Reshaping a nanobody against a Cerasicoccus STAS domain

The nanobody covers a largely helical surface of a STAS domain-containing protein from Cerasicoccus, where hydrophobic side chains lie beside arginines and short stretches of loop. All structures and outcomes here come from computation, and none has been tested by experiment.

Target sequence: MSTEHFTVQDLENGRLILLQGQLHAAACGSMNDDLLAVCEETDGPVTFDLGGVSFVASSFLRTVLTVNRAKARDAGFAIINVQPEVKKVFKMAGLWDALGMSKTN

Starting nanobody: QVQLQESGGGLVQPGGSLRLSCIASGRTLSSFSVGWFRQVPGKERTFVSGIFWSDGLTYYVNSVKGRFTISRDRAKNTVYLQMNSLKPEDTAVYYCAAVDDETYHEYWGQGTQVTVSS

Computed backbone of the complex, before any changes:
Amino acid sequence: MSTEHFTVQDLENGRLILLQGQLHAAACGSMNDDLLAVCEETDGPVTFDLGGVSFVASSFLRTVLTVNRAKARDAGFAIINVQPEVKKVFKMAGLWDALGMSKTN
Amino acid sequence: QVQLQESGGGLVQPGGSLRLSCIASGRTLSSFSVGWFRQVPGKERTFVSGIFWSDGLTYYVNSVKGRFTISRDRAKNTVYLQMNSLKPEDTAVYYCAAVDDETYHEYWGQGTQVTVSS
Repeated sequence: MSTEHFTVQDLENGRLILLQGQLHAAACGSMNDDLLAVCEETDGPVTFDLGGVSFVASSFLRTVLTVNRAKARDAGFAIINVQPEVKKVFKMAGLWDALGMSKTN
Repeated sequence: QVQLQESGGGLVQPGGSLRLSCIASGRTLSSFSVGWFRQVPGKERTFVSGIFWSDGLTYYVNSVKGRFTISRDRAKNTVYLQMNSLKPEDTAVYYCAAVDDETYHEYWGQGTQVTVSS
């Protein structure tokens, strides 16, 4: 599945979701629903790759939290390749720590 | 402009409880994420708990899950942190912070001391 802001790659175990662009509030409307749907239909772990993402709106942060609650305890959820400016947003909102992203390994 | 005032800190024994309050003035919090951070002298301020004001969605650092509860009172423009089963490691200055959901401009309170000691 591919949209303007993300591509889904099937892995042997789970899925990698490659996000890109500036995820402003206007962009996040249908994108967030599509992300939730992809995550709900995935039996294995889900990884968000934010390497192509230069900005995120707060509605995206809420979607990340929702996915984490659904996936992290059972199948697994991870976020990788977060750019410095987006990391600052995650930290200011407290999600960097709440999602356990301050831990090594 | 948003102005935040914390209250409710104090000295408690291990296993005790405290309830922190953060009253906001100047603007409504409808477009804000509000949270609690804490700081031990000589260390960086660290996240404790947050709430998205618009829908009430809450989140916590793992070390406080099950012990701390964040909540909001929309009518009083106030955020609370109920702190139960307190441990000496919870000793810190607790800060309330509000972050605008669109601009990410930060507003901080002055802090309230929480001391957990026998």

Residues are numbered sequentially along each chain, without an antibody numbering scheme. At the outset, the binder's CDR2 lies against target Arg62, Leu65, Arg69 and Ala93 to Leu95, while its CDR3 meets target Phe55, Val56, Ser58, Val89 and Met92. Each mutant is built on the running best, initially this starting design, and compared with it.

F52D, in CDR2, greatly reduces predicted binding. Binder Phe52 rests against target Arg62, and with aspartate there the nanobody has no reliable placement. Although a carboxylate could pair with arginine, the site appears to need the broad nonpolar face of the ring.

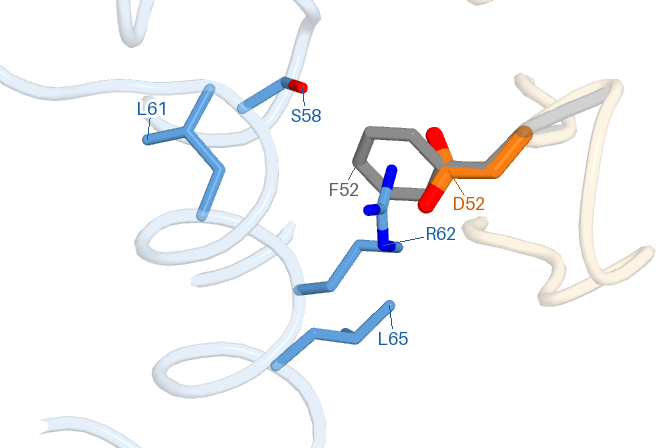
F52D laid onto the earlier pose near target Ser58, Leu61, Arg62 and Leu65, with the old side chain gray, the new one orange and target residues blue. The close-ups each come from a single predicted structure, whose polar contacts are dashed; only those that persist from model to model count as bonds in the text.

D101Q, in CDR3, leaves predicted binding essentially unchanged. Glutamine touches target Ser58 as aspartate does, suggesting that the charge is dispensable here. Binder Tyr59 gains contact with target Ala98, while binder Thr58 loses its backbone hydrogen bond to target Arg69. The mutation is not kept.

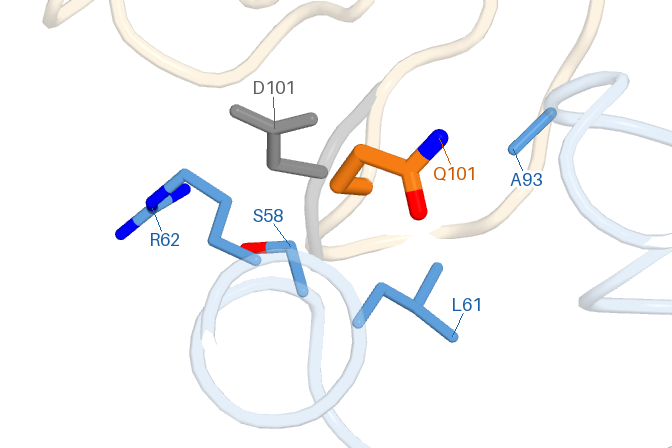
D101Q with target Ser58, Leu61, Arg62 and Ala93.

E106L, also in CDR3, gives a large predicted gain. Both side chains lie against target Met92, so the difference is probably chemical: leucine offers methionine a hydrophobic partner and avoids the cost of stripping water from a carboxylate. This mutant becomes the running best.

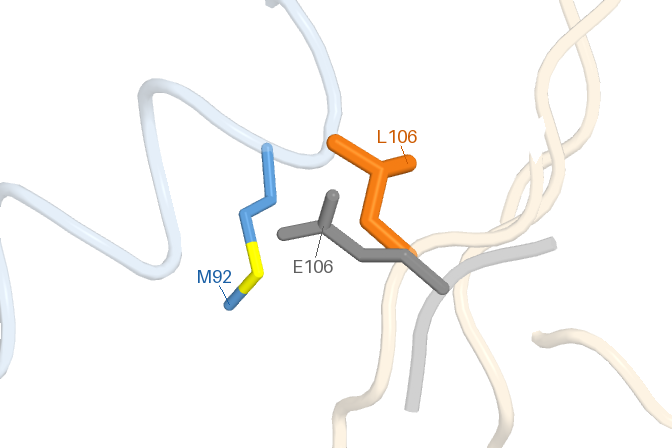
E106L beside target Met92.

L57Y/Y104N/L106P is a far poorer predicted binder. In CDR2, Tyr57 keeps the leucine's contacts and adds hydrogen bonds to target Arg69 and the Leu65 backbone. In CDR3, Asn104 still bonds to the target backbone but no longer covers Phe55, and Pro106 stays on target Met92. Lost aromatic surface or a loop constrained by proline may outweigh the new bonds, though the effects cannot be separated.

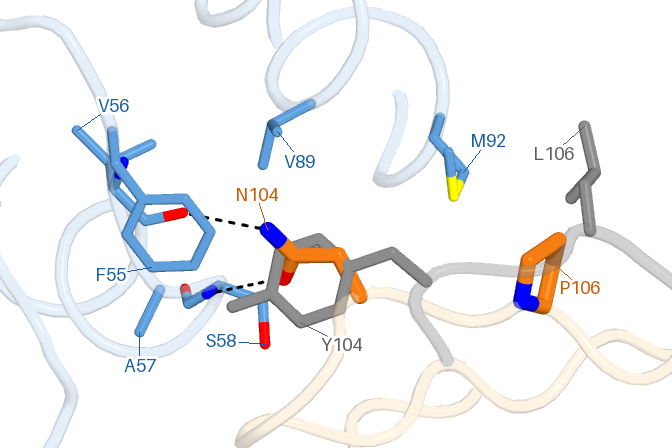
Y104N and L106P with target Phe55, Val56, Ser58, Val89 and Met92.

F32K/F52I/D101N underperforms severely in silico and yields no dependable model of the complex. In the running best, Phe32 of CDR1 contacts target Ser58 and Leu61, binder Phe52 covers target Leu61, Arg62 and Leu65, and binder Asp101 only grazes Ser58. Removing both rings and bringing a lysine toward this hydrophobic patch seems likelier to matter than the mild change at 101.

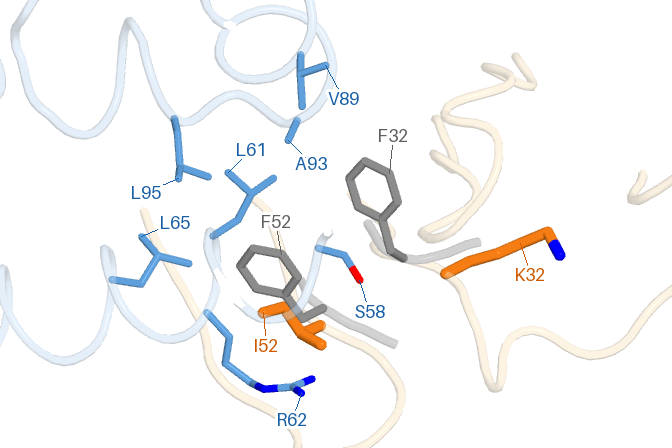
F52I and F32K with target Ser58, Leu61, Arg62 and Leu65.

Y59R, in CDR2, is predicted to destabilize the complex strongly. Binder Tyr59 lies among target Leu65, Ala93, Gly94, Leu95 and Ala98 and hydrogen-bonds to the Ala93 backbone. Arginine preserves that bond but packs only against the leucines. A flexible, charged side chain is probably a poor filling for this nonpolar site.

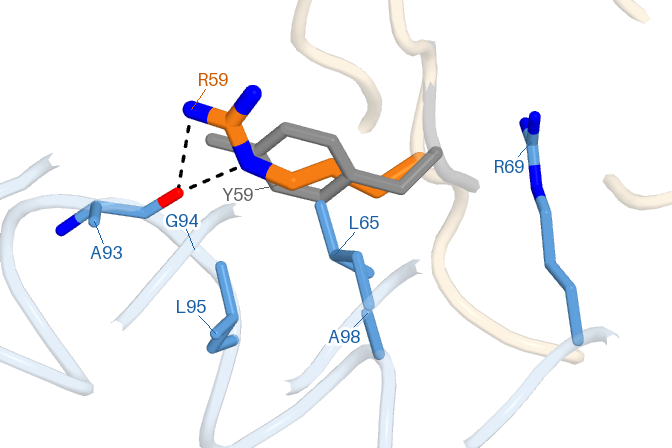
Y59R with target Leu65, Ala93, Gly94, Leu95 and Ala98.

With F52L/T58D/Y59M, predicted binding is sharply reduced, and the binder's position becomes uncertain. CDR2 gives up the Phe52 and Tyr59 rings, which both meet target Leu65, and methionine cannot replace the tyrosine's hydrogen bond. Binder Thr58, which engages target Arg69 through its backbone, is altered too. Hydrophobicity alone may be insufficient at 52 and 59, but neither mutation is isolated.

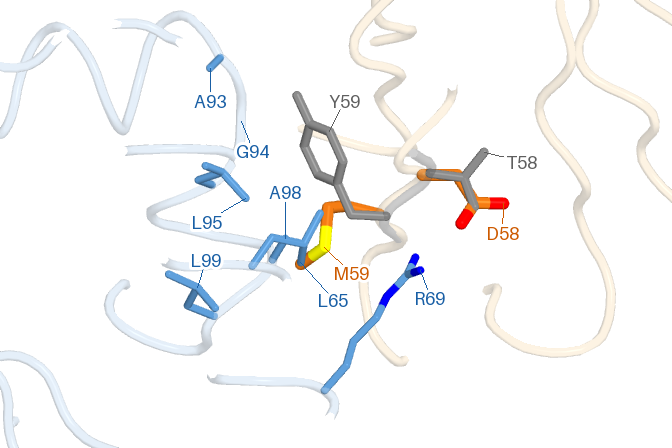
Y59M and T58D laid onto the earlier pose near target Leu65, Arg69, Ala93 and Leu95.

L57F outperforms the running best in silico and replaces it. The CDR2 phenylalanine meets the same target residues as leucine, namely Arg62, Leu65 and Arg69, and binder Phe32 now also reaches target Ala93. In this background, a flat ring may fit more closely between the long arginine side chains.

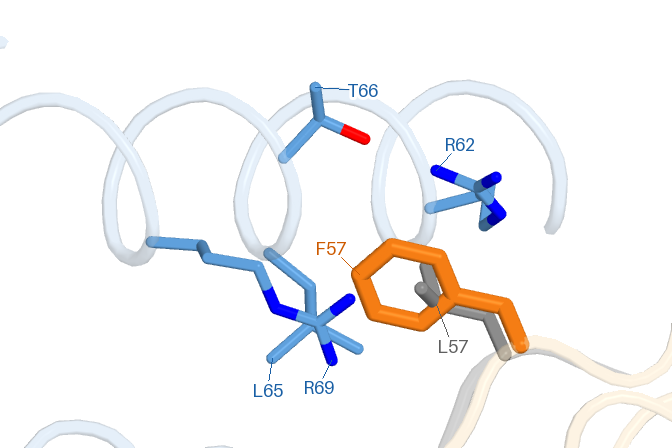
L57F with target Arg62, Leu65, Thr66 and Arg69.

F32Y/S54D/V99L makes no appreciable difference to predicted binding and is set aside. Binder Tyr32 loses the phenylalanine's contacts with target Ser58, Leu61 and Ala93. Meanwhile, CDR2 position 54, previously without a stable partner, forms a salt bridge to target Arg62, and Leu99 in CDR3 extends from target Met92 to Ala93. Gains and losses may cancel.

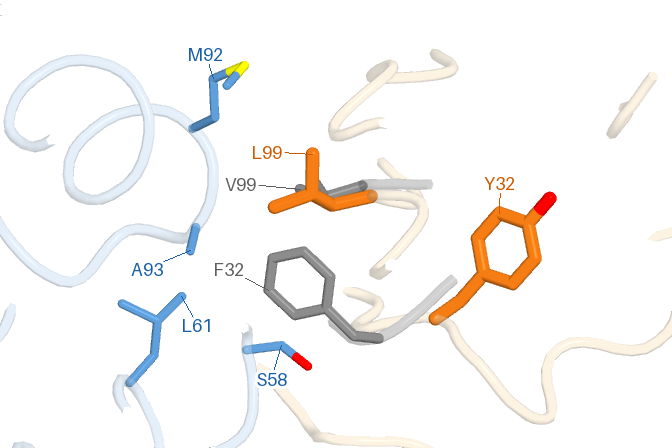
V99L and F32Y with target Ser58, Leu61, Met92 and Ala93.

F57S/V99L/L106Y brings a large predicted loss. Binder Leu99 again reaches target Ala93, and Tyr106 adds a hydrogen bond to the target Met92 backbone. However, the small, polar Ser57 abandons target Arg62, Leu65 and Arg69, and binder Phe32 also disengages. The missing packing at 57 is a plausible cause, although the mutations are not tested separately.

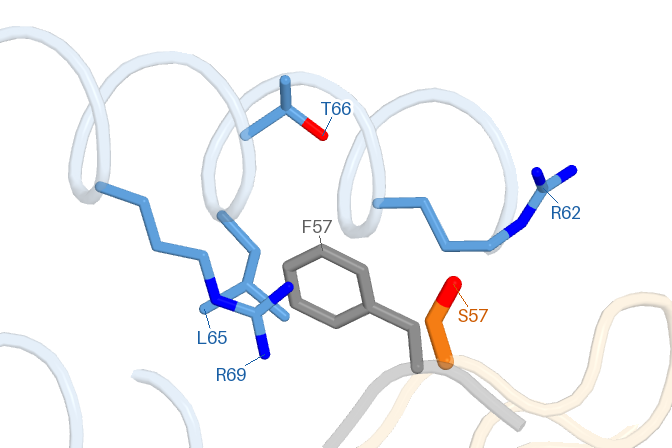
F57S with target Arg62, Leu65, Thr66 and Arg69.

Y104H makes a much poorer predicted binder. The CDR3 histidine touches target Phe55 and Val89 but lacks the tyrosine's hydrogen bonds to the backbone of target Val56 and Ser58. Binder Phe32 also loses its contacts. In this setting the shorter ring seems unable to anchor the loop, despite new contacts from binder Asp101 to target Ala57 and Ser58.

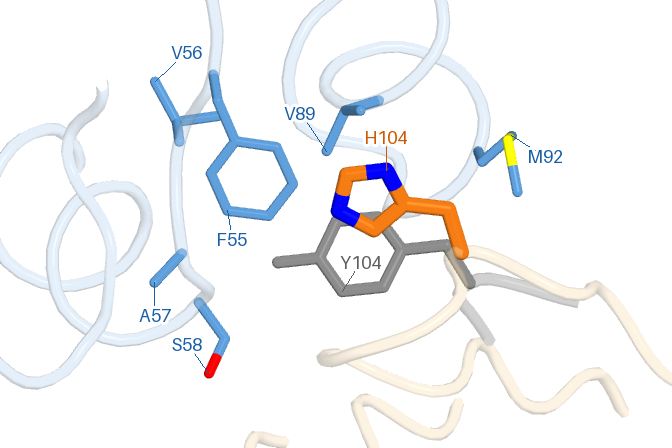
Y104H with target Phe55, Val56, Ser58 and Val89.

F32L/S33D/Y59N is predicted to destabilize the complex substantially. In CDR1, Leu32 has no lasting contact, and position 33 moves from brushing target Ala93 to brushing Met92. Binder Asn59 keeps the hydrogen bond to the target Ala93 backbone but none of the tyrosine's packing. The nanobody shifts, drawing its Phe52 off target Arg62 and Leu65. As with arginine at 59, the bond alone appears insufficient.

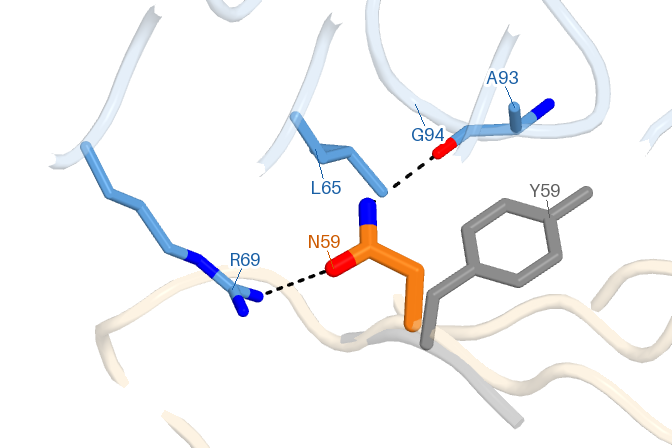
Y59N near target Leu65, Arg69, Ala93 and Gly94, with the old binder laid onto the new pose.

F32L on its own reduces predicted binding, though less severely. Leucine fails to hold the ring's contacts with target Ser58, Leu61 and Ala93, which probably accounts for the loss in this background. The comparison implies that S33D, Y59N or both add to the damage in the preceding mutant.

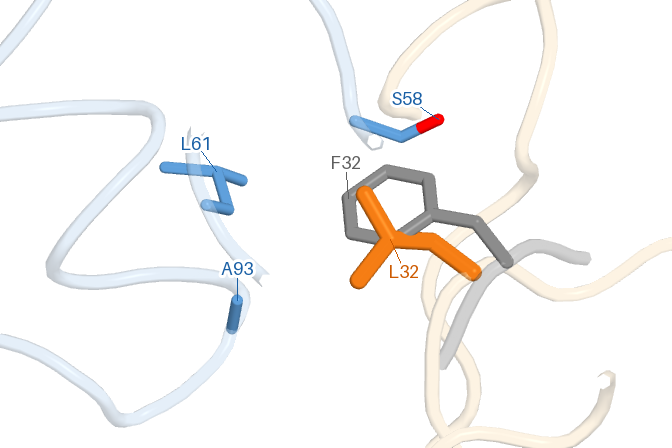
F32L with target Ser58, Leu61 and Ala93.

S33I/V99L/Y104H improves predicted binding and becomes the running best. Binder Ile33 packs against target Ser58, and Leu99 spans target Met92 and Ala93. Binder His104 contacts target Phe55 and Val89, this time also bonding to the Val56 backbone. Binder Phe32 disengages, while binder Ser31 and Phe52 gain contact with target Ser58. Since Y104H alone is strongly unfavorable, the larger aliphatic residues presumably create a setting that accommodates histidine, though their separate shares are unknown.

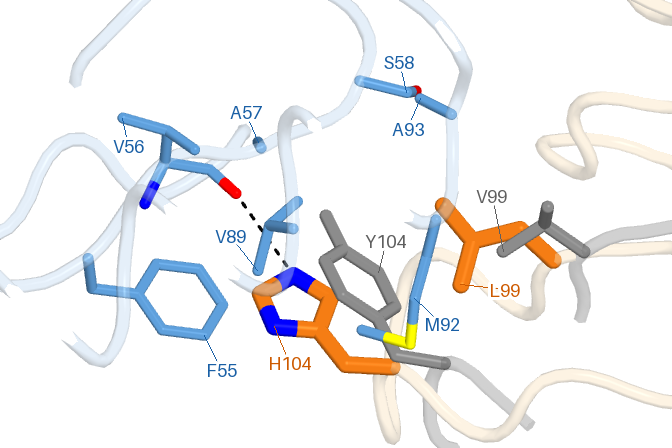
Y104H and V99L with target Phe55, Val56, Val89, Met92 and Ala93.

D55W/L99K/D101E underperforms in silico. In CDR2, Trp55 trades a salt bridge to target Arg62 for packing, while binder Glu101 forms its own bridge to that arginine. Binder Lys99 hydrogen-bonds to target Ser58 but places a charge by Met92 and Ala93, and binder Ser31, Ile33 and Phe52 all lose Ser58. The new polar contacts apparently do not repay this disruption.

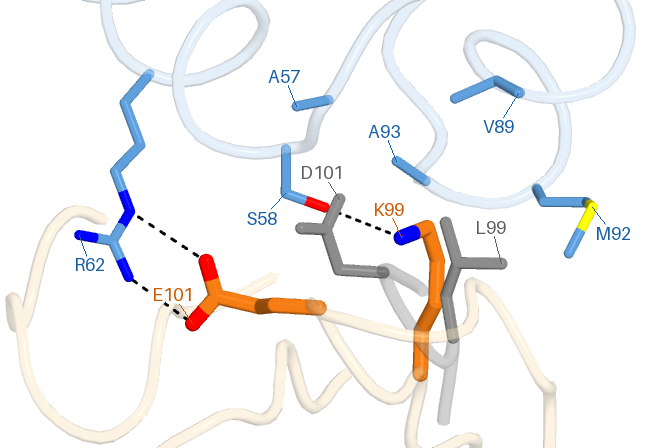
L99K and D101E with target Ser58, Arg62, Met92 and Ala93.

F52N results in a predicted loss. Asparagine hydrogen-bonds to target Ser58 but gives up the ring's packing on that residue and on Leu61, Arg62 and Leu65. The binder shifts, bringing its framework Phe37 and Phe47 onto target Met92 and its Phe57 away from target Arg69. This again suggests that the ring at 52 helps seat CDR2.

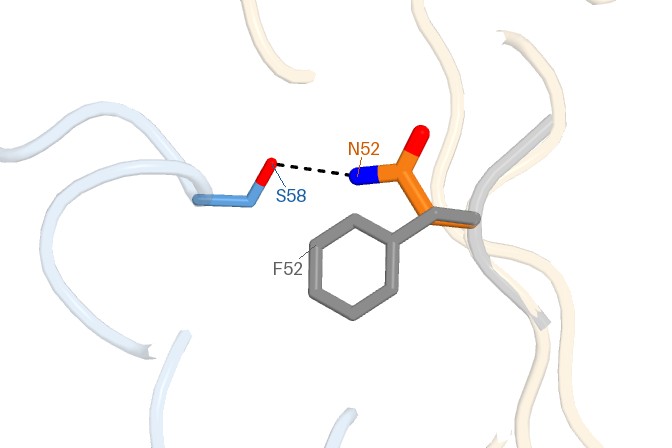
F52N beside target Ser58, with the old binder laid onto the new pose.

After F57M, predicted binding is about the same, and the running best stands. Methionine retains target Arg62 and Leu65 but not Arg69, and binder Phe52 loses contact with Leu65. A flexible hydrophobic side chain seems adequate at this position.

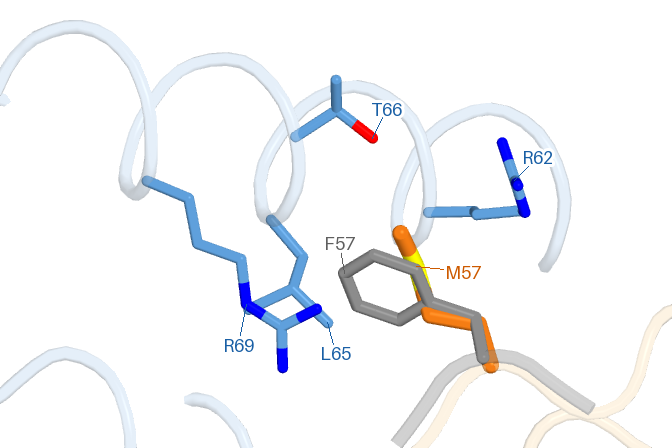
F57M with target Arg62, Leu65, Thr66 and Arg69.

F57L, which restores the starting residue, has no clear effect in silico and is not adopted. Like methionine, leucine covers target Arg62 and Leu65 without reaching Arg69. The earlier advantage of phenylalanine therefore seems to depend on the background, for reasons the contacts do not reveal.

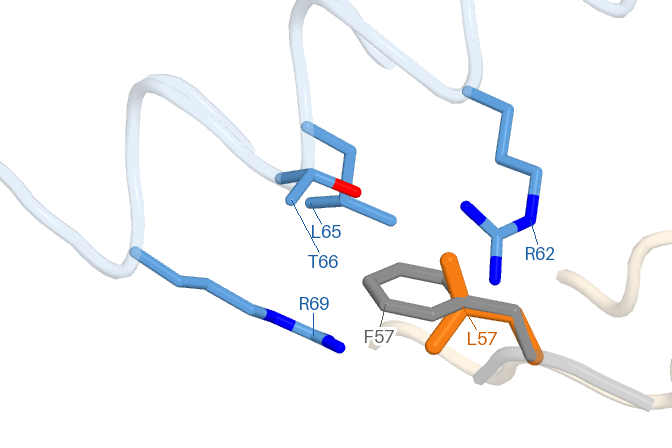
F57L with target Arg62, Leu65, Thr66 and Arg69.

The best design overall carries S33I/L57F/V99L/Y104H/E106L. It is a far better predicted binder than the starting nanobody, and its interface is modelled with confidence, although framework Lys65 sits close to the like-charged target Arg73.

Final nanobody: QVQLQESGGGLVQPGGSLRLSCIASGRTLSSFIVGWFRQVPGKERTFVSGIFWSDGFTYYVNSVKGRFTISRDRAKNTVYLQMNSLKPEDTAVYYCAALDDETHHLYWGQGTQVTVSS

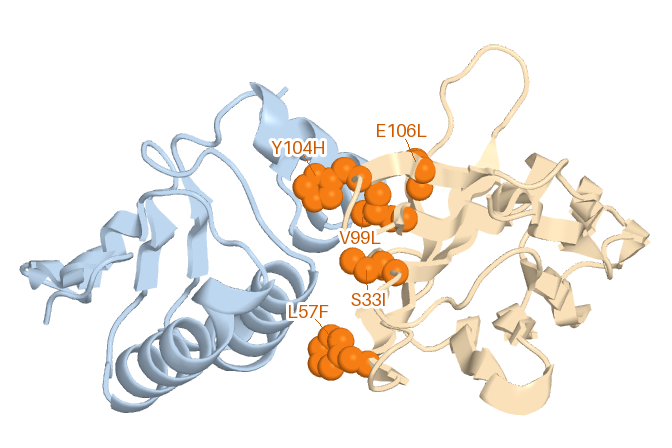
The final complex, with the target pale blue, the binder pale orange and side chains that differ from the start as orange spheres.

Against this target, the predictions favor hydrophobic packing supported by hydrogen bonds to the target backbone. In CDR2, they favor phenylalanine at 52 over target Leu61, Arg62 and Leu65, and tyrosine at 59, which both packs among target Leu65, Ala93 and Leu95 and bonds to Ala93. Position 57 suits a sizeable hydrophobic residue, not necessarily aromatic, while binder Asp55 supplies a salt bridge to target Arg62.

In CDR3, the predictions favor leucine over glutamate at 106 against target Met92, and accommodate another leucine at 99. Position 104 suits a ring that covers target Val89 and bonds to the Val56 backbone: tyrosine, or histidine when accompanied by Ile33 and Leu99. Without that combination, binder Phe32 is preferred to leucine. The changes to avoid are polar or charged replacements for the rings at 52 and 59, a charge against target Met92, and the surrender of broad packing for an isolated hydrogen bond.